Mutating a minibinder against a DUF402 domain-containing protein

The target is a DUF402 domain-containing protein, possibly a single domain of it. Its binding site combines aromatic and aliphatic side chains, largely on loops, with several acidic residues.

Target sequence: MRQRLIDRAKRALIRRLRTRYEMIQPIPTQGMFNFRCHENCVQYVRDRPGERLGIVETIYVDGDFPILHYLVHDLAAGTYREVTLGWLAPQHEYYLIRPVHPSDFDRIHAEFSRARADWAEEFVGWFGRAVLRIKPEDVL

Starting minibinder, 94 residues: MSKFEKVLKSLEKYKSSTDWHKDIFKELKELGGGLEEMNITFVQRKGNILELIIKAKVSDADSFIKVLKKEFKKLIKKIKSKKGIVSVKFKLKV

Predicted complex (target, then binder):
């Protein structure tokens, strides 16, 4: 029951991405190795104060798994940089969601956690969250 | 406890790029199978259990999987391989 609801939520989320959101192709730009992509983006931007850089929220699809993932936005070139997964970028479908304001590590982590929760709540109803204890990280 | 396992268990302390990649890359490259690239793509803690996924680009996937299983059998929950990319899900007690 619980796993079936999780799998259904994932499929519905992927369908939403494919029908409502712009697919982008980020440039492999391996600069960070920490698994926390949102902190990597903050550090990358912080290290390059002379560049016009932003951060964007995306969700990428790896098989049947949607994954909340932040990228660096090169505002001058209009391109996106995959600074975390680098060489893996061609293996995934990335969907552009929204810009995210660069901030400190704790603030960007709170924003990432909030976004994950908001996405999960859209696809997992009260019963799944309250009774079956489905958490945001179970979905994306 | 291996150095590989020790580094994995401390990943939650890292907030930016760090030498953990160098240490993990070295450990995995020494196994054989022709490791070319690797990254951690997923980390989740559920109570005292840490789950994570490592993706590795390797020149000999069968050899890499064989030695990976030999060295870390108890930590491995799942392995997949496609076109020279090995995806390993680890499960560790923390």
């Amino acid at each position: 029951m619980r796993q079936r609801l999780i799998d259904r939520a994932k499929r519905a989320l992927i369908r939403r991405l494919r029908t409502r959101y712009e697919m982008i192709q980020p440039i492999p730009t391996q600069g960070m190795f920490n698994f926390r992509c949102h902190e990597n983006c903050v550090q990358y931007v912080r290290d390059r104060p002379g560049e016009r850089l932003g951060i964007v929220e995306t969700i990428y699809v790896d098989g049947d798994f949607p994954i909340l993932h932040y990228l660096v936005h090169d505002l001058a070139a209009g391109t996106y940089r995959e600074v975390t997964l680098g060489w893996l970028a061609p293996q995934h479908e990335y969907y552009l969601i929204r810009p995210v304001h660069p901030s400190d590590f704790d603030r960007i982590h709170a924003e990432f956690s909030r976004a994950r929760a908001d996405w999960a709540e859209e696809f997992v109803g009260w019963f799944g969250r309250a009774v079956l204890r489905i958490k945001p990280e179970d979905v994306l | 406890m291996s150095k590989f396992e020790k580094v994995l268990k401390s990943l939650e302390k890292y907030k930016s790029s760090t030498d953990w990649h160098k240490d993990i890359f070295k450990e995995l490259k020494e196994l054989g199978g022709g490791l070319e690239e690797m990254n951690i793509t997923f980390v989740q803690r559920k109570g005292n259990i840490l789950e994570l996924i490592i993706k590795a680009k390797v020149s000999d996937a069968d050899s890499f999987i064989k030695v990976l299983k030999k060295e870390f059998k108890k930590l491995i929950k799942k392995i997949k391989s496609k076109k020279g990319i090995v995806s390993v899900k680890f499960k560790l007690k923390v």

Initially, the binder's first two helices and their connecting loop meet target Met32 to Phe35. Its strands meet target Leu85, Trp87 and Leu88, and form salt bridges with Asp62 and Asp138. All structures and outcomes here are computed, not measured.

Each mutant is made from the current lead, the best design so far, and compared with it. Mutated residues belong to the binder, and their contact partners to the target.

Q: Ser16 grazes target Asn34 and Asn40, among others, while Lys89 has no steady partner. Your call on Ser16Asp/Lys89Arg: keep, cut, or indifferent?

A: Cut; predicted binding worsens. The mutant cannot be placed reliably on the target, so no new contacts explain why.

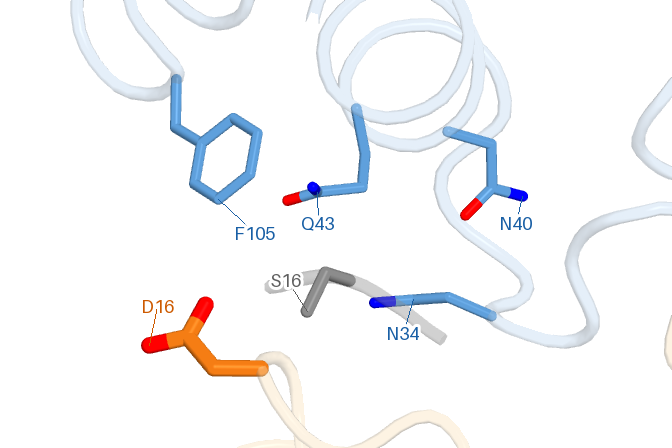
Ser16Asp overlaid on the earlier pose, with the old side chain gray, the new orange, and target Asn34, Asn40, Gln43 and Phe105 blue. Here and below, any dashes link polar atoms that lie close in one sampled model; the text follows the consensus of the predictions, so the two can differ.

Q: Ser17 rests on target Met32 and Glu37 on Trp87, while Lys15 and Met38 make only glancing contact. Briefly: Lys15Ala/Ser17His/Glu37Asn/Met38Arg and binding?

A: They are predicted to impair it, and the pose is uncertain. Histidine may be too bulky beside target Met32.

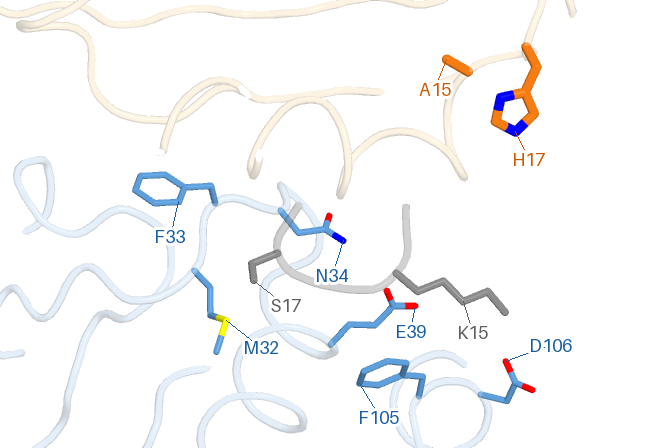
Ser17His and Lys15Ala on the earlier pose, near target Met32, Phe33 and Asn34.

Q: His21, Thr41 and Lys57 lie against target Phe33, Leu85 and Trp87 respectively, and Lys15 brushes Asn34. Does Lys15Tyr/His21Leu/Thr41Trp/Lys57Leu bind more tightly than the current lead?

A: No; modelled binding is weaker, with no dependable placement. Tryptophan might overfill the space that threonine occupies.

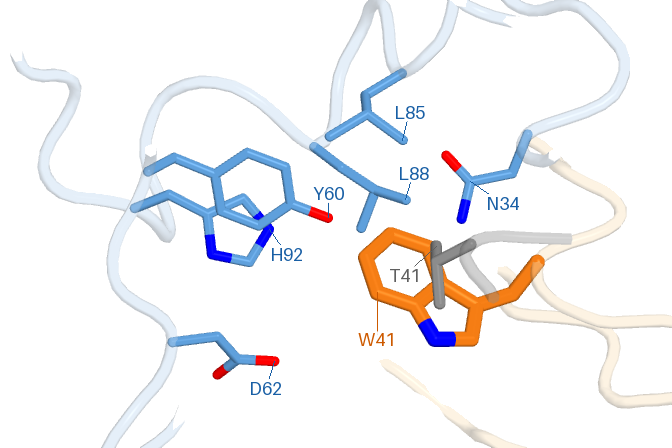
Thr41Trp with target Tyr60, Leu85 and Leu88.

Q: Tyr14's backbone hydrogen-bonds to target Asn34, which Ser16 grazes; Trp20 meets Phe33 and Asn34, and Ile85 meets Trp87 and Gln91. Keep, cut, or indifferent on Tyr14Phe/Ser16Lys/Trp20Phe/Ile85Phe?

A: Cut; computed binding worsens. The complex is unresolved, though shrinking the ring at binder position 20 could cost packing.

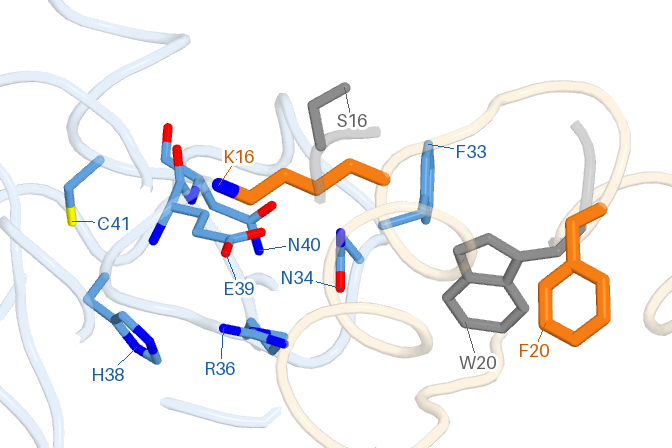
Ser16Lys and Trp20Phe on the earlier pose, near target Phe33, Asn34 and Glu39.

Q: Leu11, in the first helix, leans on target Phe35, and Lys15 brushes Asn34 and Glu39. Briefly: Leu11Ala/Lys15Ala and binding?

A: They are expected to impair it. No clear pose emerges, but alanine may be too short to cover target Phe35.

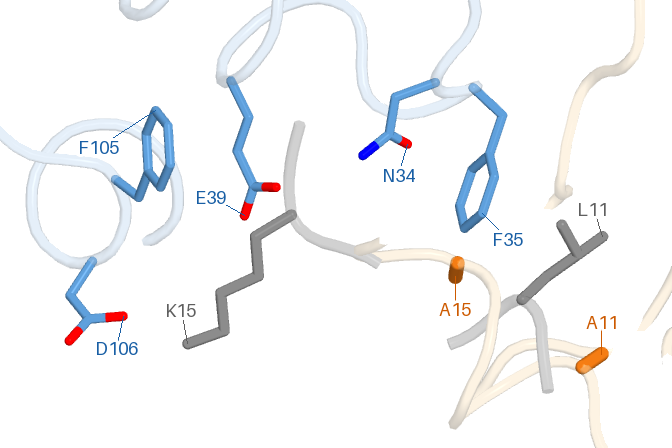
Leu11Ala and Lys15Ala on the earlier pose, near target Asn34, Phe35 and Glu39.

Q: Val43 sits on target Phe35 and Ile85 on Trp87 and Gln91, while Lys15 skims Asn34 and Met38 skims Trp87. Does Lys15Leu/Met38Ala/Val43Ile/Ile85Phe tighten binding?

A: No; predicted binding is weaker and the placement doubtful. Larger side chains at strand positions 43 and 85 may crowd the target's rings.

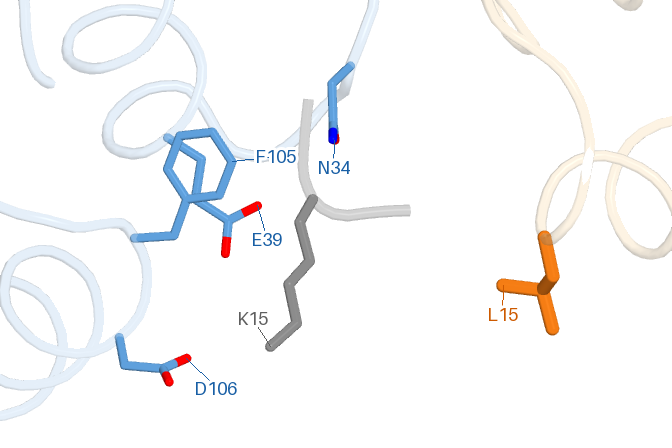
Lys15Leu on the earlier pose, near target Asn34, Glu39 and Phe105.

Q: Loop residues Tyr14 and Lys15 adjoin target Asn34, Lys57 lies on Trp87, and Val86 has no regular partner. Keep, cut, or indifferent on Tyr14Phe/Lys15Leu/Lys57Tyr/Val86Ile?

A: Cut; modelled binding worsens. Without a trustworthy structure, the cause stays open.

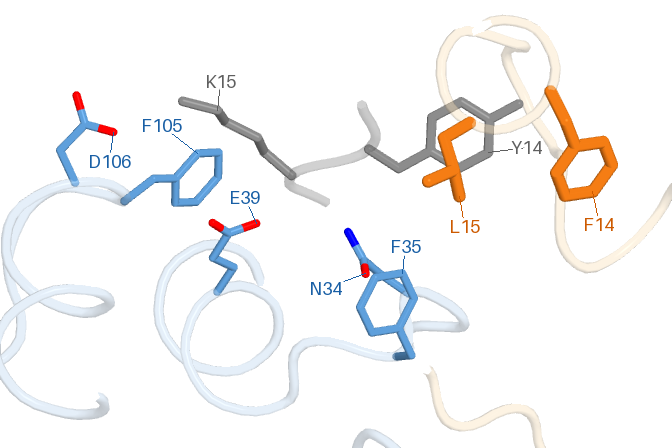
Lys15Leu and Tyr14Phe on the earlier pose, near target Asn34, Phe35 and Glu39.

Q: Ala56, in the second strand, just reaches target Trp87, and Ile85, in the fourth, covers Trp87 and Gln91. Briefly: Ala56Gly/Ile85Ala and binding?

A: They are predicted to impair it, leaving the pose unsettled. Glycine may loosen the strand, and alanine offers less hydrophobic surface.

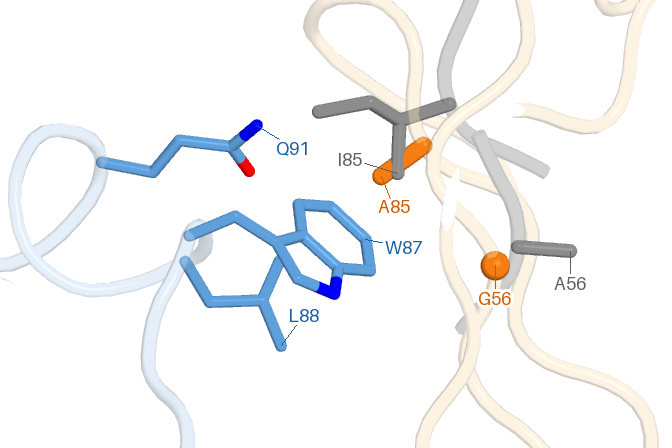
Ile85Ala and Ala56Gly with target Trp87, Leu88 and Gln91.

Q: In the first strand, Glu37 rests on target Trp87 and Phe42 has no consistent partner. Does Glu37Lys/Phe42Arg bind more tightly than the current lead?

A: Yes, it is predicted to bind far more tightly, and becomes the current lead. Lys37 stays on target Trp87 and Arg42 reaches Phe65 and Ile67, although binder Ile40 leaves Phe35. Long cationic side chains may suit these aromatic rings and the acidic residues nearby, but neither mutation can be credited alone.

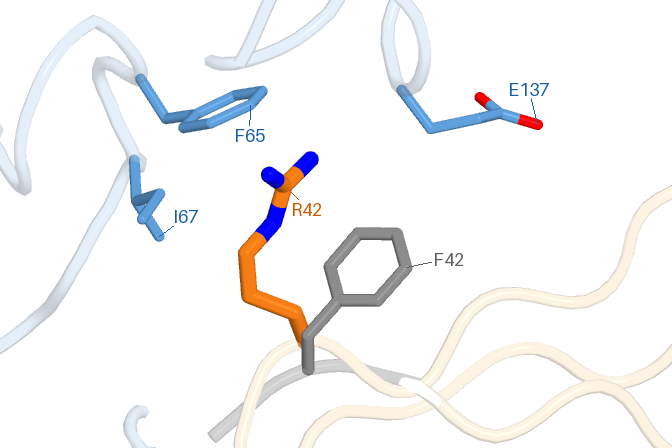
Phe42Arg with target Phe65, Ile67 and Glu137.

Q: Thr18 touches target Phe33, Asn39 hydrogen-bonds to the Thr84 backbone, Ile85 meets Trp87 and Gln91, and Lys89 lacks a steady partner. Keep, cut, or indifferent on Thr18Glu/Asn39Arg/Ile85Val/Lys89Arg?

A: Keep; computed binding improves, making this the current lead. The pose shifts: Arg39 hydrogen-bonds to the target Met32 backbone and lies against Phe33 and Leu88, while Arg89 meets Phe65. Glu18 and Val85 retain their predecessors' partners, and binder Arg42 leaves Ile67 and now bonds to the Glu137 backbone. Arginine's reach may explain the gain, though all four changed together.

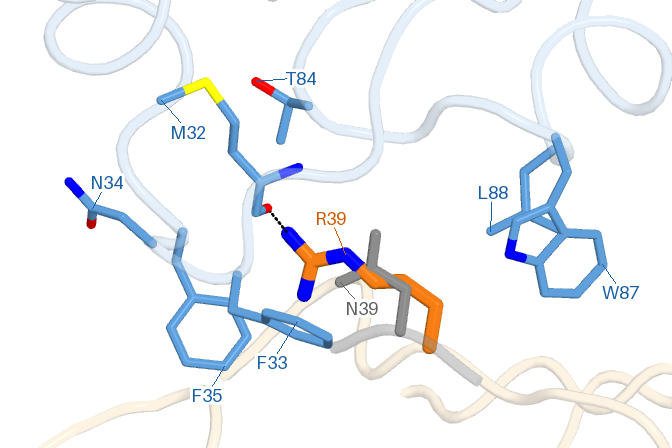
Asn39Arg with target Met32, Phe33, Thr84 and Leu88.

Q: Thr41 sits on target Leu85, and Arg42 bonds to the Glu137 backbone. Briefly: Thr41Leu/Arg42Val and binding?

A: They are predicted to impair it greatly. Leu41 keeps target Leu85, but the binder moves, with Val42 packing against Phe35 and pairing with its backbone. Losing the bonds from Arg42 to target Glu137 and from Arg39 to target Met32 probably outweighs this.

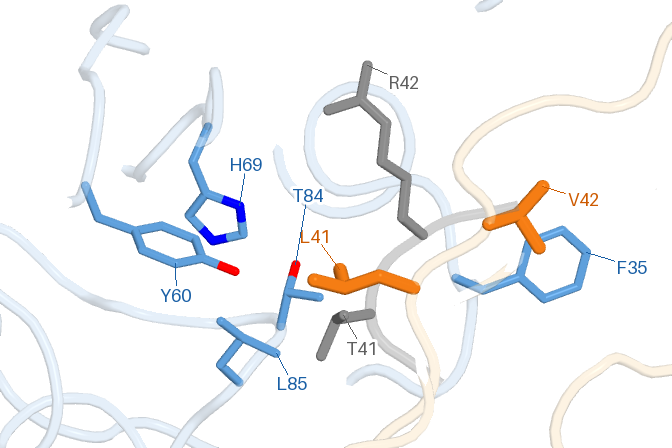
Thr41Leu and Arg42Val, with the old binder laid onto the new pose, near target Phe35, Thr84 and Leu85.

Q: Arg39 spans target Met32, Phe33 and Leu88, Ile40 meets Phe35, Ala56 grazes Trp87, and Arg89 meets Phe65. Does Arg39Met/Ile40Ala/Ala56Met/Arg89Met tighten binding?

A: No; modelled binding is far weaker, with no reliable pose. Methionine's side chain cannot donate arginine's hydrogen bond, which may contribute.

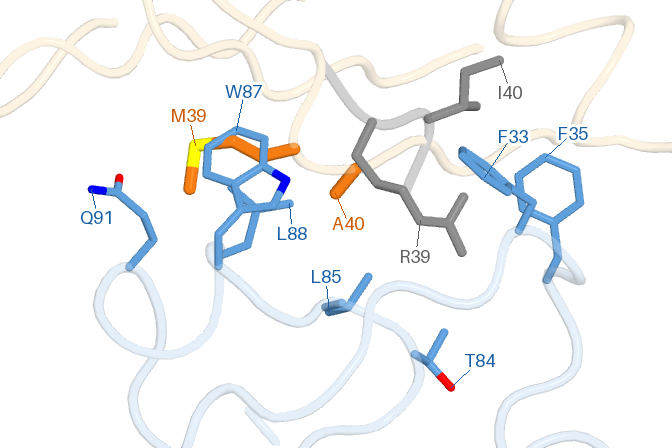
Arg39Met and Ile40Ala on the earlier pose, near target Phe33, Phe35 and Leu88.

Q: Glu18 and Arg39 share target Phe33, Gln44 bonds to the Glu137 backbone, and Val85 meets Trp87 and Gln91. Keep, cut, or indifferent on Glu18Phe/Arg39Trp/Gln44Tyr/Val85Leu?

A: Cut; predicted binding worsens sharply. The placement is uncertain, but the bulky rings may fit poorly where flexible polar side chains lay.

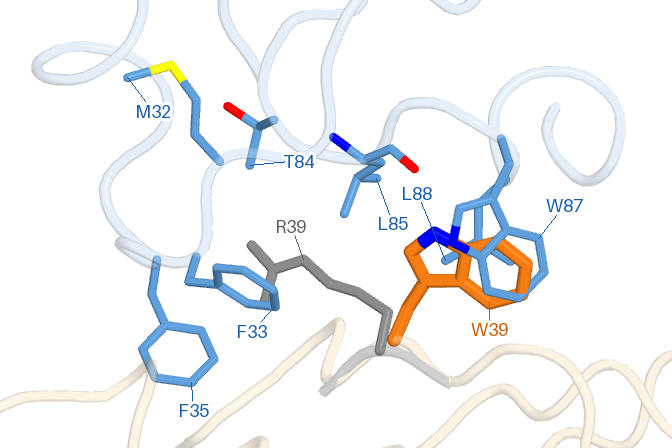
Arg39Trp on the earlier pose, near target Met32, Phe33 and Leu88.

Q: Glu18, Lys37, Arg42 and Arg89 contact target Phe33, Trp87, Glu137 and Phe65 respectively. Briefly: Glu18Thr/Lys37Glu/Arg42Lys/Arg89Lys and binding?

A: They are expected to impair it severely. Thr18 and Glu37 keep the same partners, but Lys42 only skims target Glu137 and Leu140, and Lys89 loses steady contact. Positive charge alone seems unable to replace arginine's flat, hydrogen-bonding tip, though the charge reversal at 37 could also matter.

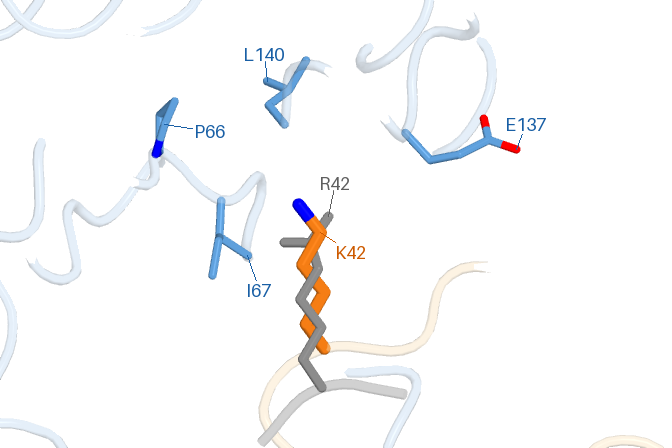
Arg42Lys with target Ile67, Glu137 and Leu140.

Q: Gln44 bonds to the target Glu137 backbone, and Lys57 lies on Trp87. Does Gln44Leu/Lys57Leu bind more tightly than the current lead?

A: No, computed binding is essentially unchanged, and the current lead stays. Leu44 rests against target Glu137 and Leu57 against Trp87. Packing may suffice here, or Arg42's added contacts with target Ile67 and Leu140 may offset the lost bond.

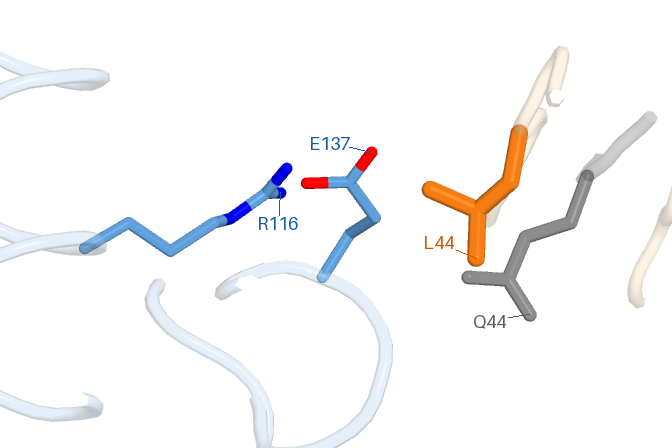
Gln44Leu with target Arg116 and Glu137.

Q: Lys37 lies on target Trp87, and Arg42 bonds to the Glu137 backbone. Keep, cut, or indifferent on Lys37Glu/Arg42Phe?

A: Cut; modelled binding worsens greatly. Glu37 adds a hydrogen bond to target Trp87, but Phe42 scarcely reaches Glu137. Undoing the earlier pair supports its value without separating the two positions.

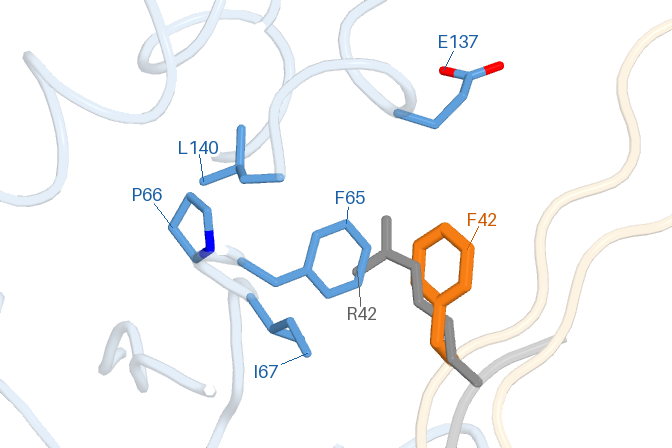
Arg42Phe with target Phe65, Ile67 and Glu137.

Q: Glu18 meets target Phe33, Ile40 meets Phe35, Lys46 forms a salt bridge with Asp138, and Lys78 brushes Asp64. Briefly: Glu18Leu/Ile40Ser/Lys46Gln/Lys78Thr and binding?

A: They are predicted to impair it heavily, and no firm pose results. Giving up both a hydrophobic contact and a charge pair is a plausible cause.

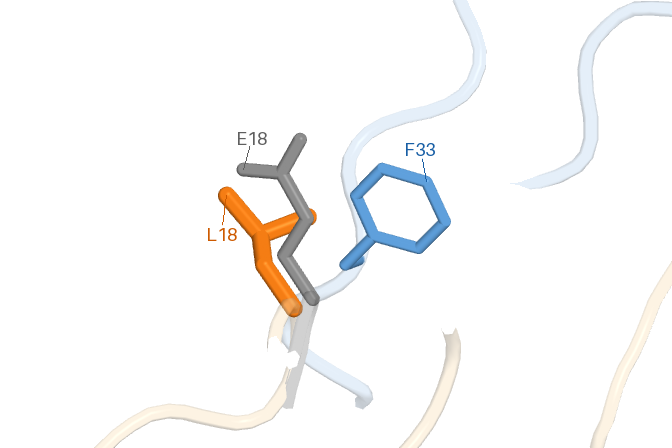
Glu18Leu on the earlier pose, beside target Phe33.

Q: Glu18 and Arg39 flank target Phe33, Lys82's backbone bonds to Gln91, and Val85 meets Trp87 and Gln91. Does Glu18Asn/Arg39Met/Lys82Glu/Val85Arg tighten binding?

A: No; expected binding is far weaker, and the complex is poorly defined. Losing Arg39's hydrogen bond or putting a long charged residue at 85 could be responsible.

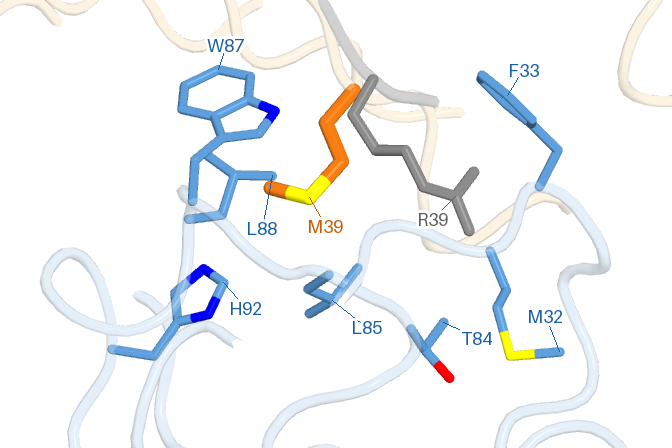
Arg39Met on the earlier pose, near target Met32, Phe33 and Leu88.

The best design overall carries Thr18Glu/Glu37Lys/Asn39Arg/Phe42Arg/Ile85Val/Lys89Arg. It is predicted to bind far better than the start, with a confidently modelled interface.

Final sequence: MSKFEKVLKSLEKYKSSEDWHKDIFKELKELGGGLEKMRITRVQRKGNILELIIKAKVSDADSFIKVLKKEFKKLIKKIKSKKGVVSVRFKLKV

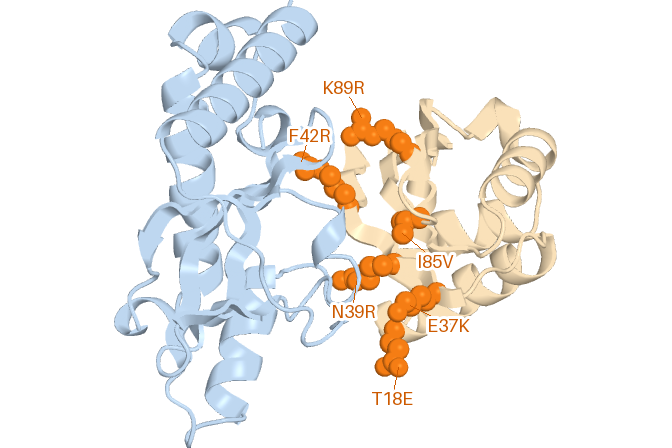
The final complex, with the target pale blue, the binder pale orange, and side chains that differ from the start as orange spheres.

The predictions favor long cationic side chains on the binder's strands: Lys37 on target Trp87, Arg39 bonding to the Met32 backbone while touching Phe33 and Leu88, Arg42 at the Glu137 backbone, and Arg89 on Phe65. These arrive in groups, so their individual worth is inferred. Binder Lys46 pairs with target Asp138, and binder Lys55 and Lys80 with target Asp62.

The favored design also covers target Phe33 and Phe35 with its second helix, through Ser17, Glu18, Trp20 and His21. Compact branched residues complete the packing: Ile40 and Val43 on target Phe35, Thr41 on Leu85, and Val85 on Trp87. Binder positions 44 and 57 tolerate leucine together. The predictions disfavor mutants that replace the arginines, even with lysine, enlarge positions 41 or 85, or shrink Ile40, although each such change comes with others.